# Designing a minibinder against YdfG

An exposed β-strand poses a double chemical problem. Its backbone amides and carbonyls need hydrogen-bond partners, while the side chains around it need neighbors of suitable size and polarity. Our target, the NADP-dependent 3-hydroxy acid dehydrogenase YdfG from Pseudomonadota, offers such a strand amid largely nonpolar helical surfaces and a few charged groups. All structures and binding effects described here are predicted by computation, not measured in a laboratory.

Target sequence: MPYYRGMVARKEGAIINIASVLAVHSLATSSVYSGSKAYVLAFSRGLQAELANTGVKVQVVLPASTATEIWSEEVSGVPLSALREDTVMTAEDCVDAALTGFDMGELVTWPSVADAELWKTFDDARFTLFAATQVGTPAPRYRQS

Starting minibinder, 73 residues: GNLSMYFIVDVLVINRKNGTIRYFRSRMRIDLDTGSIEFDNPEFEEFLEEIDDDPDGDYILIPDFDFDFYEDN

The binder's fourth strand pairs with the target strand running from A14 to I18. Its first strand reaches target Y39 and W71, and binder R16, D52 and D64 form salt bridges with target D103, R10 and K37, respectively.

Substitutions always refer to the binder. Each design is built from and compared with the parent, the best design up to that point.

## D10T/D52S

Binder D10, in the first strand, only grazes target W71, while D52, in the helix, forms a salt bridge with target R10. Replacing both gives a large predicted loss, and the parent stays.

The complex can no longer be modelled with confidence, so the new contacts are unknown. Losing the charge pair may contribute, but so may the change at position 10.

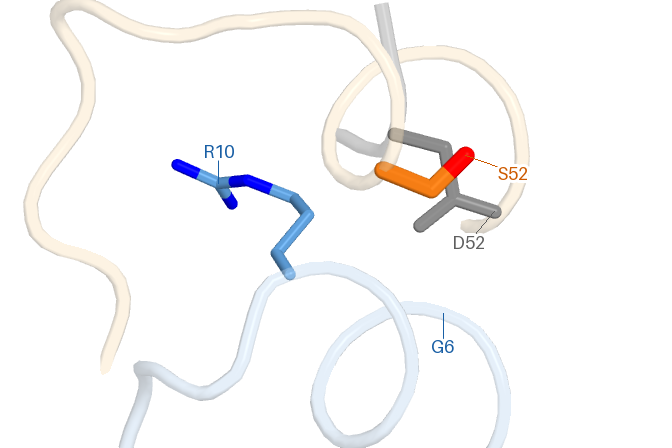
D52S near target G6 and R10, with the old side chain in gray, the new one in orange and target residues in blue. These views use one predicted model apiece and draw its polar contacts as dashes; only those that persist from model to model count as bonds in the text.

## L12H/Y23A

L12 in the binder's first strand rests against target W71, and Y23 in the second lies against target E74. The result is a predicted loss, so neither substitution is kept.

Neither H12 nor A23 holds a steady contact. Histidine is more polar than leucine and alanine lacks tyrosine's reach, so either could leave this patch less well covered.

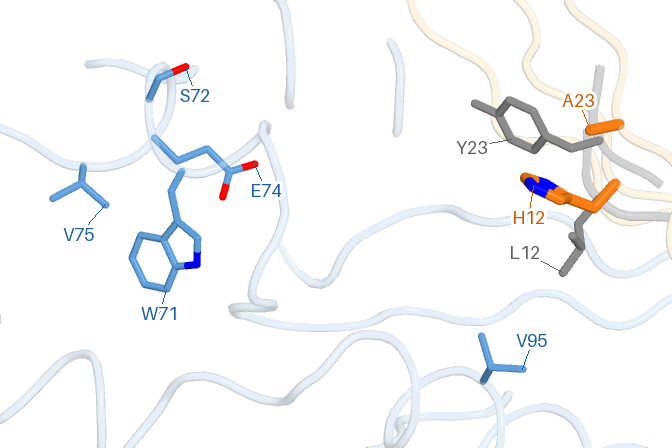
Y23A and L12H near target W71, E74 and V75.

## M5F/R16H

Binder M5, in the first strand, touches target Y39, and the loop residue R16 pairs with target D103. This design suffers a large predicted loss and is dropped.

No reliable binding arrangement emerges. Histidine, short and mostly uncharged, is probably a poor stand-in for arginine, though a rigid phenylalanine might also fit badly beside target Y39.

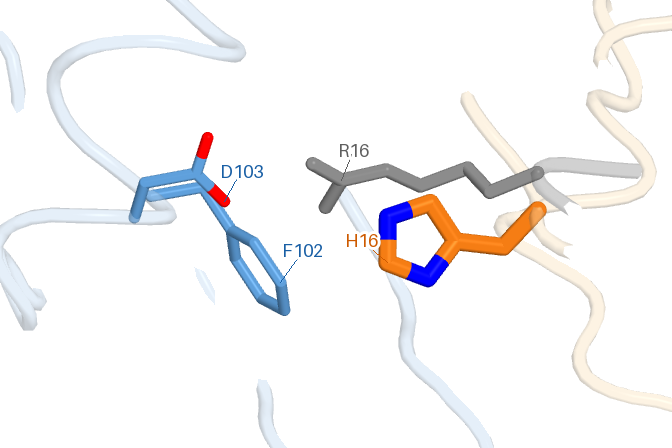
R16H near target F102 and D103.

## M5I/D66E

M5 again starts against target Y39. Binder D66, in the fourth strand, touches target Y33 and hydrogen-bonds to target S36. Predicted binding is essentially unchanged, and the parent stands.

I5 just brushes target Y39. The longer E66 keeps target Y33 but loses the hydrogen bond, while binder D64 gains one to target W71. These small shifts may offset each other.

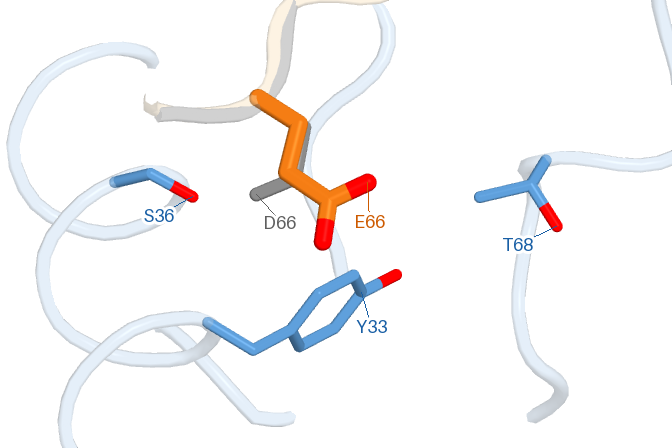
D66E near target Y33, S36 and T68.

## P63M

Binder P63 lies within the pairing strand, touching target Y3, I15 and N17 and making a backbone hydrogen bond with target I18. Methionine here brings a predicted gain and gives a new parent.

Of those side-chain contacts, M63 keeps only Y3, but its backbone now bonds with both target I16 and I18. Proline has no amide hydrogen to donate, so replacing it probably fills a gap in the pairing between strands.

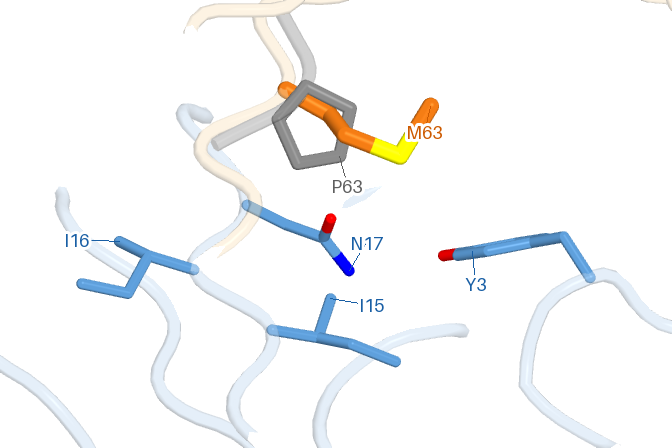
P63M beside target Y3, I15, I16 and N17.

## D58E/F65Y

The binder's loop residue D58 has no steady partner. F65, in the pairing strand, lies against target N17 and V40, with a backbone hydrogen bond to target K37. Together the substitutions yield a predicted gain, and both are carried forward.

Y65 preserves those contacts and adds a hydrogen bond to target N17. Binder Y59 also pairs with the backbone of target A14, and the backbone of binder I51 bonds to target R10. Since E58 sits near the like charge of target E12, tyrosine is the more plausible contributor, although this design cannot separate the two.

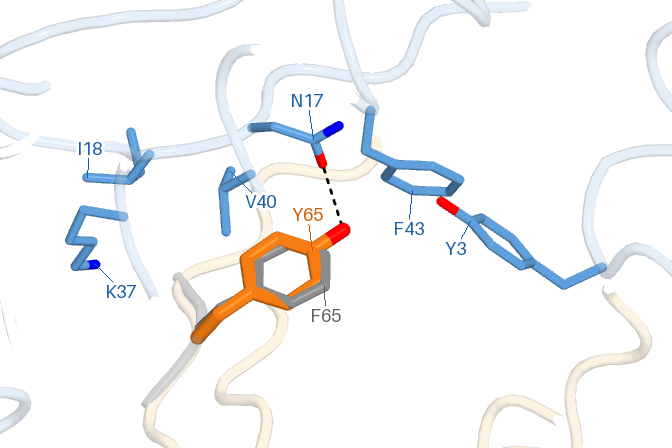
F65Y among target N17, K37, V40 and F43.

## I60K

On the pairing strand, binder I60 nestles against target A14, I16 and F102. Lysine produces a predicted loss, so isoleucine stays.

K60 reaches the same residues, a reminder that contact alone says little about fit. The likely cost is placing a charge in nonpolar surroundings and giving up a branched side chain that favors strands.

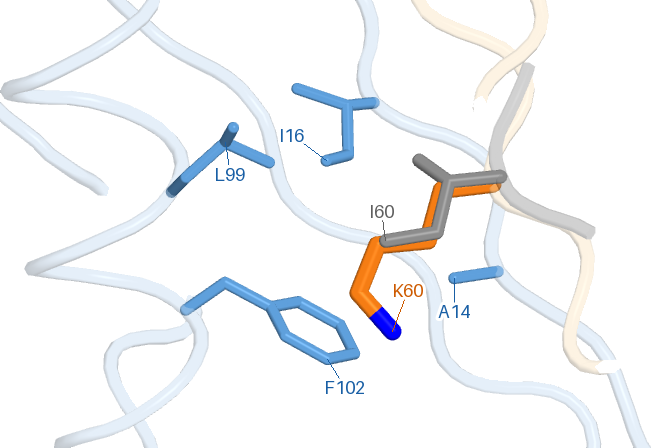
I60K against target A14, I16, L99 and F102.

## R16K/Y65N

Binder R16 supplies the salt bridge to target D103, while Y65 covers target V40 and hydrogen-bonds to target N17. A large predicted loss follows, and the parent is retained.

K16 keeps the positive charge yet hardly reaches target D103. N65 retains only the backbone bond to target K37. Both arginine's reach and the aromatic ring may matter, in unknown proportions.

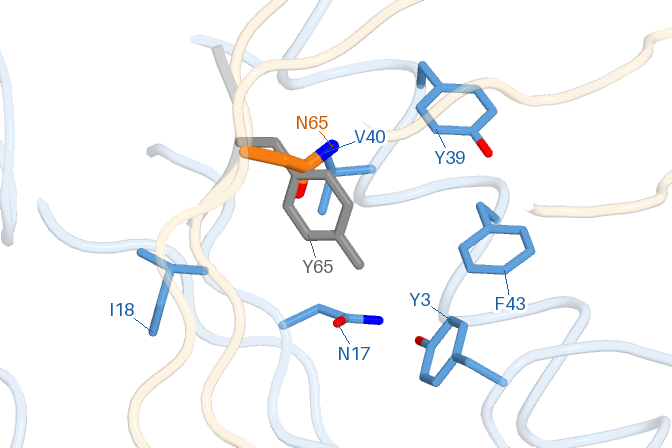
Y65N near target N17, Y39, V40 and F43.

## I37Y/D52T/M63T

Binder I37, in the third strand, touches target Y3. D52 pairs with target R10, and M63 meets target Y3 while bonding to the target strand. The prediction shows no clear change, so none of these is adopted.

Y37 spreads over target P2, Y3 and F43, and T52 gives up the salt bridge. T63 loses the Y3 contact but keeps the backbone bonds, consistent with the amide being what counts there. The larger ring may mask losses, but the bridge to target R10 is not indispensable in this combination.

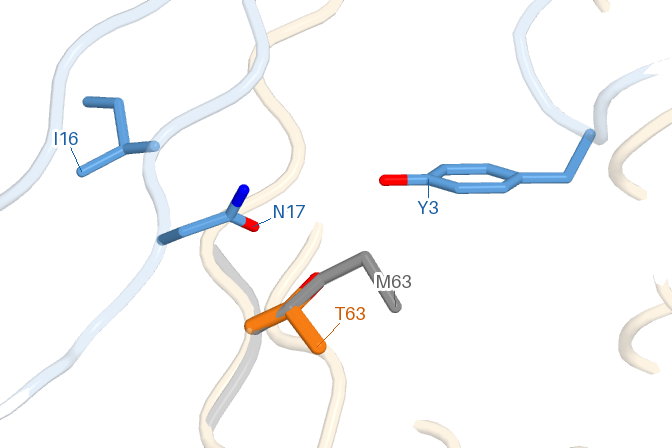
M63T beside target Y3, I16 and N17.

## L61F

Binder L61 contacts target Y3 and M7, and its backbone pairs with target A14 and I16. Phenylalanine leaves predicted binding about level, and leucine remains.

F61 keeps the pairing and target M7 but loses target Y3. Another nonpolar side chain appears acceptable here, with no benefit from the extra bulk.

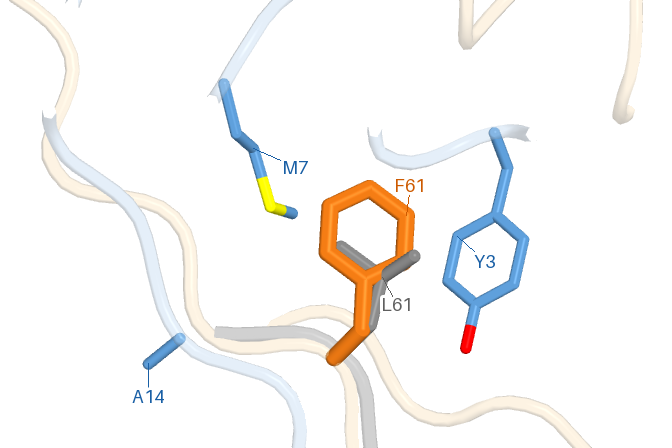
L61F beside target Y3, M7 and A14.

## S36I

S36, in the binder's third strand, makes only glancing contact with target M1. This substitution is neutral in the prediction and is not kept.

I36 is just as marginal a contact. Added hydrophobicity presumably achieves little where there is so little surface to bury.

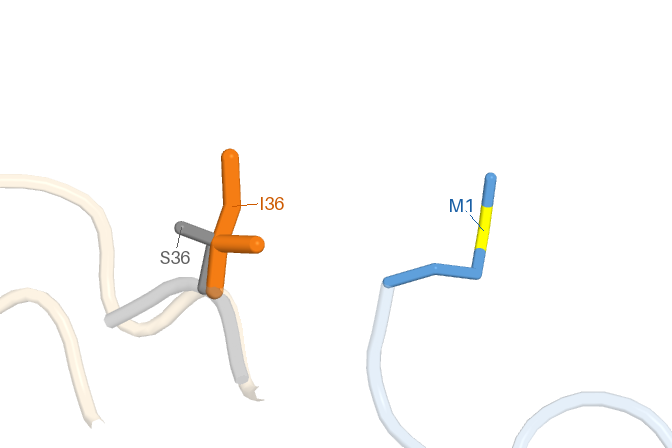
S36I near target M1.

## P55Y

The binder's P55 sits in a loop, skimming target R10 and E12. No appreciable change is predicted with tyrosine, and the parent carries on.

Y55 finds no steady partner. Unlike position 63, this position lies outside the paired strand, which may explain why removing its proline brings nothing.

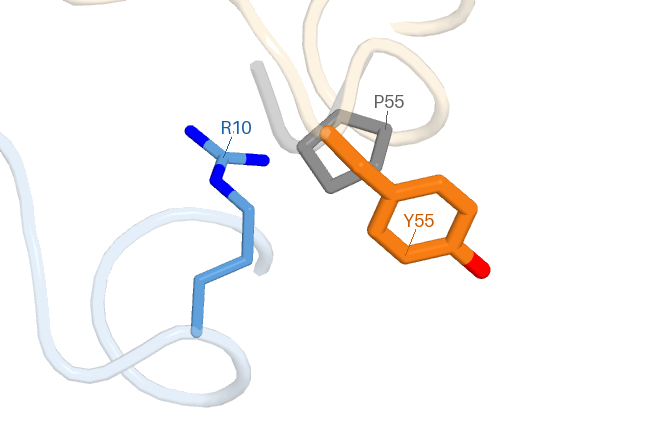
P55Y near target R10.

## M5I/D31N/F69Y

Binder M5 touches target Y39, D31 in the second strand has no steady contact, and the loop residue F69 rests on target V32. This combination earns a predicted gain and becomes the parent.

I5 and Y69 keep the same partners, and N31 still has none. Elsewhere, binder F7 gains target V40, L12 regains target W71, and Y23 meets target V75. The sheet may settle more closely, but no single substitution can take the credit, especially as M5I was earlier part of a neutral design.

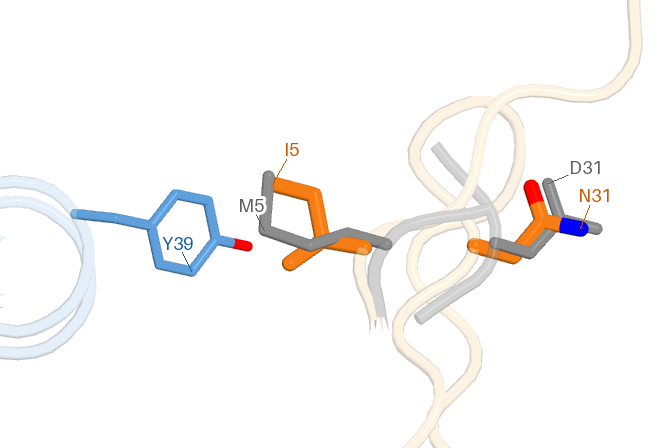
M5I and D31N, shown with target Y39.

## I5H/L61R/Y65F

Binder I5 lies against target Y39, L61 against target Y3 and M7, and Y65 hydrogen-bonds to target N17. Changing all three leads to a predicted loss, and the parent holds.

H5 forms a hydrogen bond to target Y39, and R61 forms one to the backbone of target Y3. However, R61 also brings positive charge close to target R10, and F65 cannot hydrogen-bond to target N17. Repulsion and the missing hydroxyl may outweigh the new bonds.

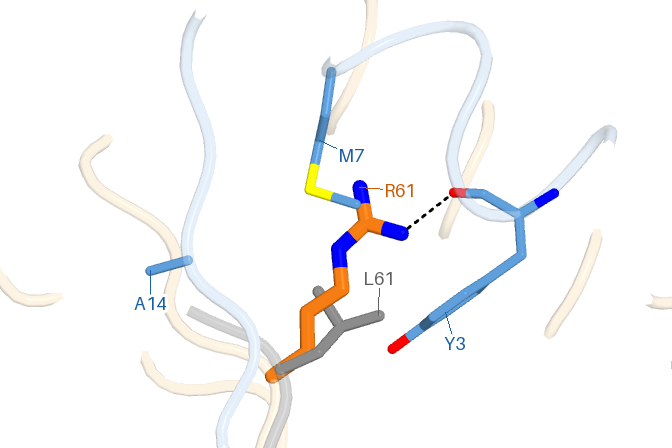
L61R beside target Y3, M7 and A14.

## I8L/S26T

Neither I8 in the binder's first strand nor S26 in its second has a steady target contact. Predicted binding stays much the same, as does the parent.

L8 and T26 are likewise unengaged, so these conservative changes probably leave the interface undisturbed.

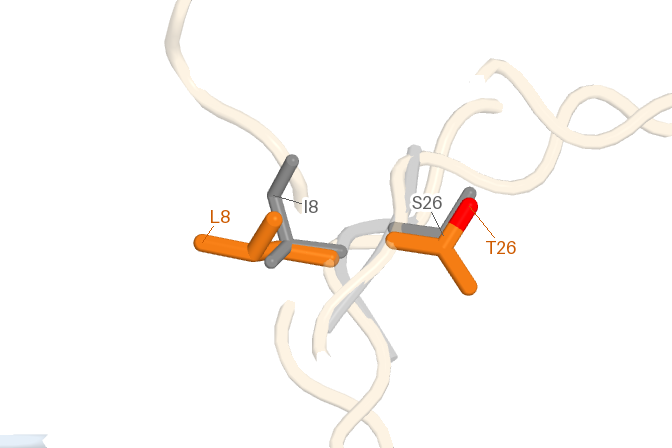
I8L and S26T, with no target residue close enough to be drawn.

## L12W/M63R

Binder L12 rests against target W71, and M63 touches target Y3 from the pairing strand. The outcome is a predicted loss, and the design is set aside.

W12 contacts target I70 instead, while binder F7, D10 and Y23 lose contacts with target V40, W71 and V75, respectively. R63 keeps the backbone pairing and adds hydrogen bonds to target Y3 and N17. Tryptophan's bulk may displace the sheet, although enclosing arginine's charge could also be costly.

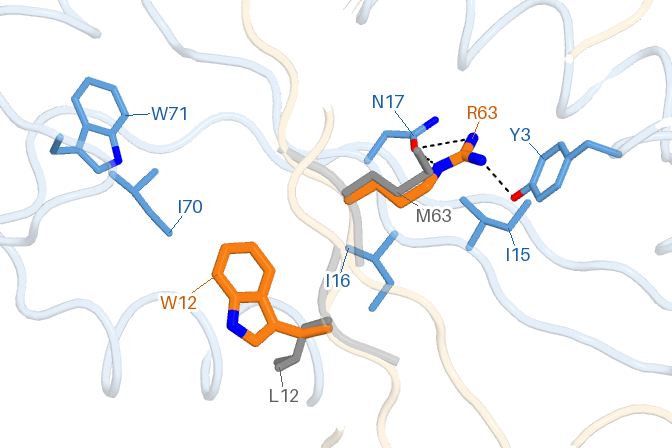
M63R and L12W with target Y3, N17, I70 and W71.

## F7D/I51D

Binder F7, in the first strand, covers target Y39 and V40, while the backbone of I51, in the helix, hydrogen-bonds to target R10. The two aspartates cause a large predicted loss and are discarded.

D7 holds no steady contact, and D51 scarcely meets target R10 despite their opposite charges. Binder I5, D10 and L12 also lose their contacts. Removing the ring plausibly loosens the whole first strand, though D51 may share responsibility.

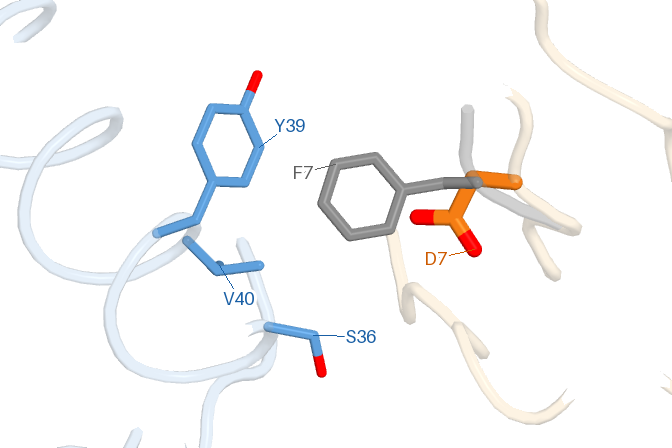
F7D near target S36, Y39 and V40.

## L12I/E58M

L12 on the binder touches target W71, and E58 lies near the similarly charged target E12. The predicted effect is negligible, so the parent is unchanged.

I12 preserves the W71 contact, and M58 only brushes target E12. Removing the like charge brings no evident benefit, suggesting that position 58 matters little.

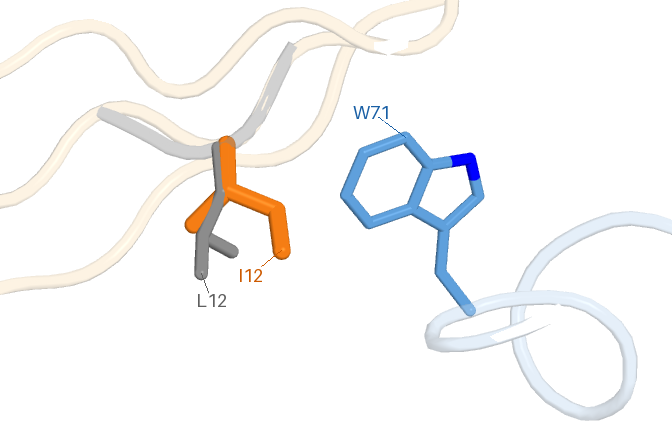
L12I beside target W71.

## The resulting design

The best design overall is the one produced by M5I/D31N/F69Y, which inherits P63M and D58E/F65Y. It shows a large predicted gain over the start, and its interface is modelled with confidence.

Final sequence: GNLSIYFIVDVLVINRKNGTIRYFRSRMRINLDTGSIEFDNPEFEEFLEEIDDDPDGEYILIMDYDFDYYEDN

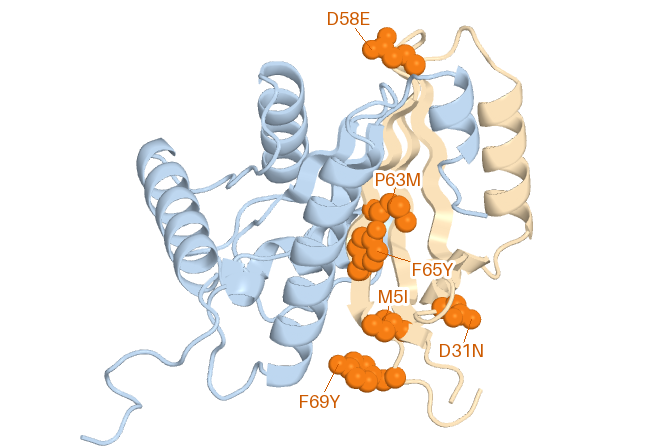
The final complex, with the target in pale blue, the binder in pale orange and side chains that differ from the start as orange spheres.

## What this target wants from a binder

The predictions favor a binder strand, positions 59 to 65, that pairs continuously with target A14 to I18. Position 63 should offer a backbone amide hydrogen, which rules against proline. Position 60 prefers a nonpolar side chain against target I16 and F102, and position 61 accepts leucine or phenylalanine beside target M7. At 65, tyrosine appears best suited, covering target V40 while hydrogen-bonding to target N17.

Around this strand, the evidence comes mostly from combined substitutions. It favors an aromatic ring at binder position 7 for target Y39 and V40, a medium aliphatic side chain at 12 for target W71, and arginine at 16 for target D103. The salt bridge from binder D52 to target R10 seems more negotiable, and positions 8, 26, 36, 55 and 58 tolerate the changes tried.

The predictions argue against charges on the nonpolar patches, positive charge beside target R10, and excess bulk beside target W71. Extra hydrogen bonds appear to help only when the surrounding fit is preserved.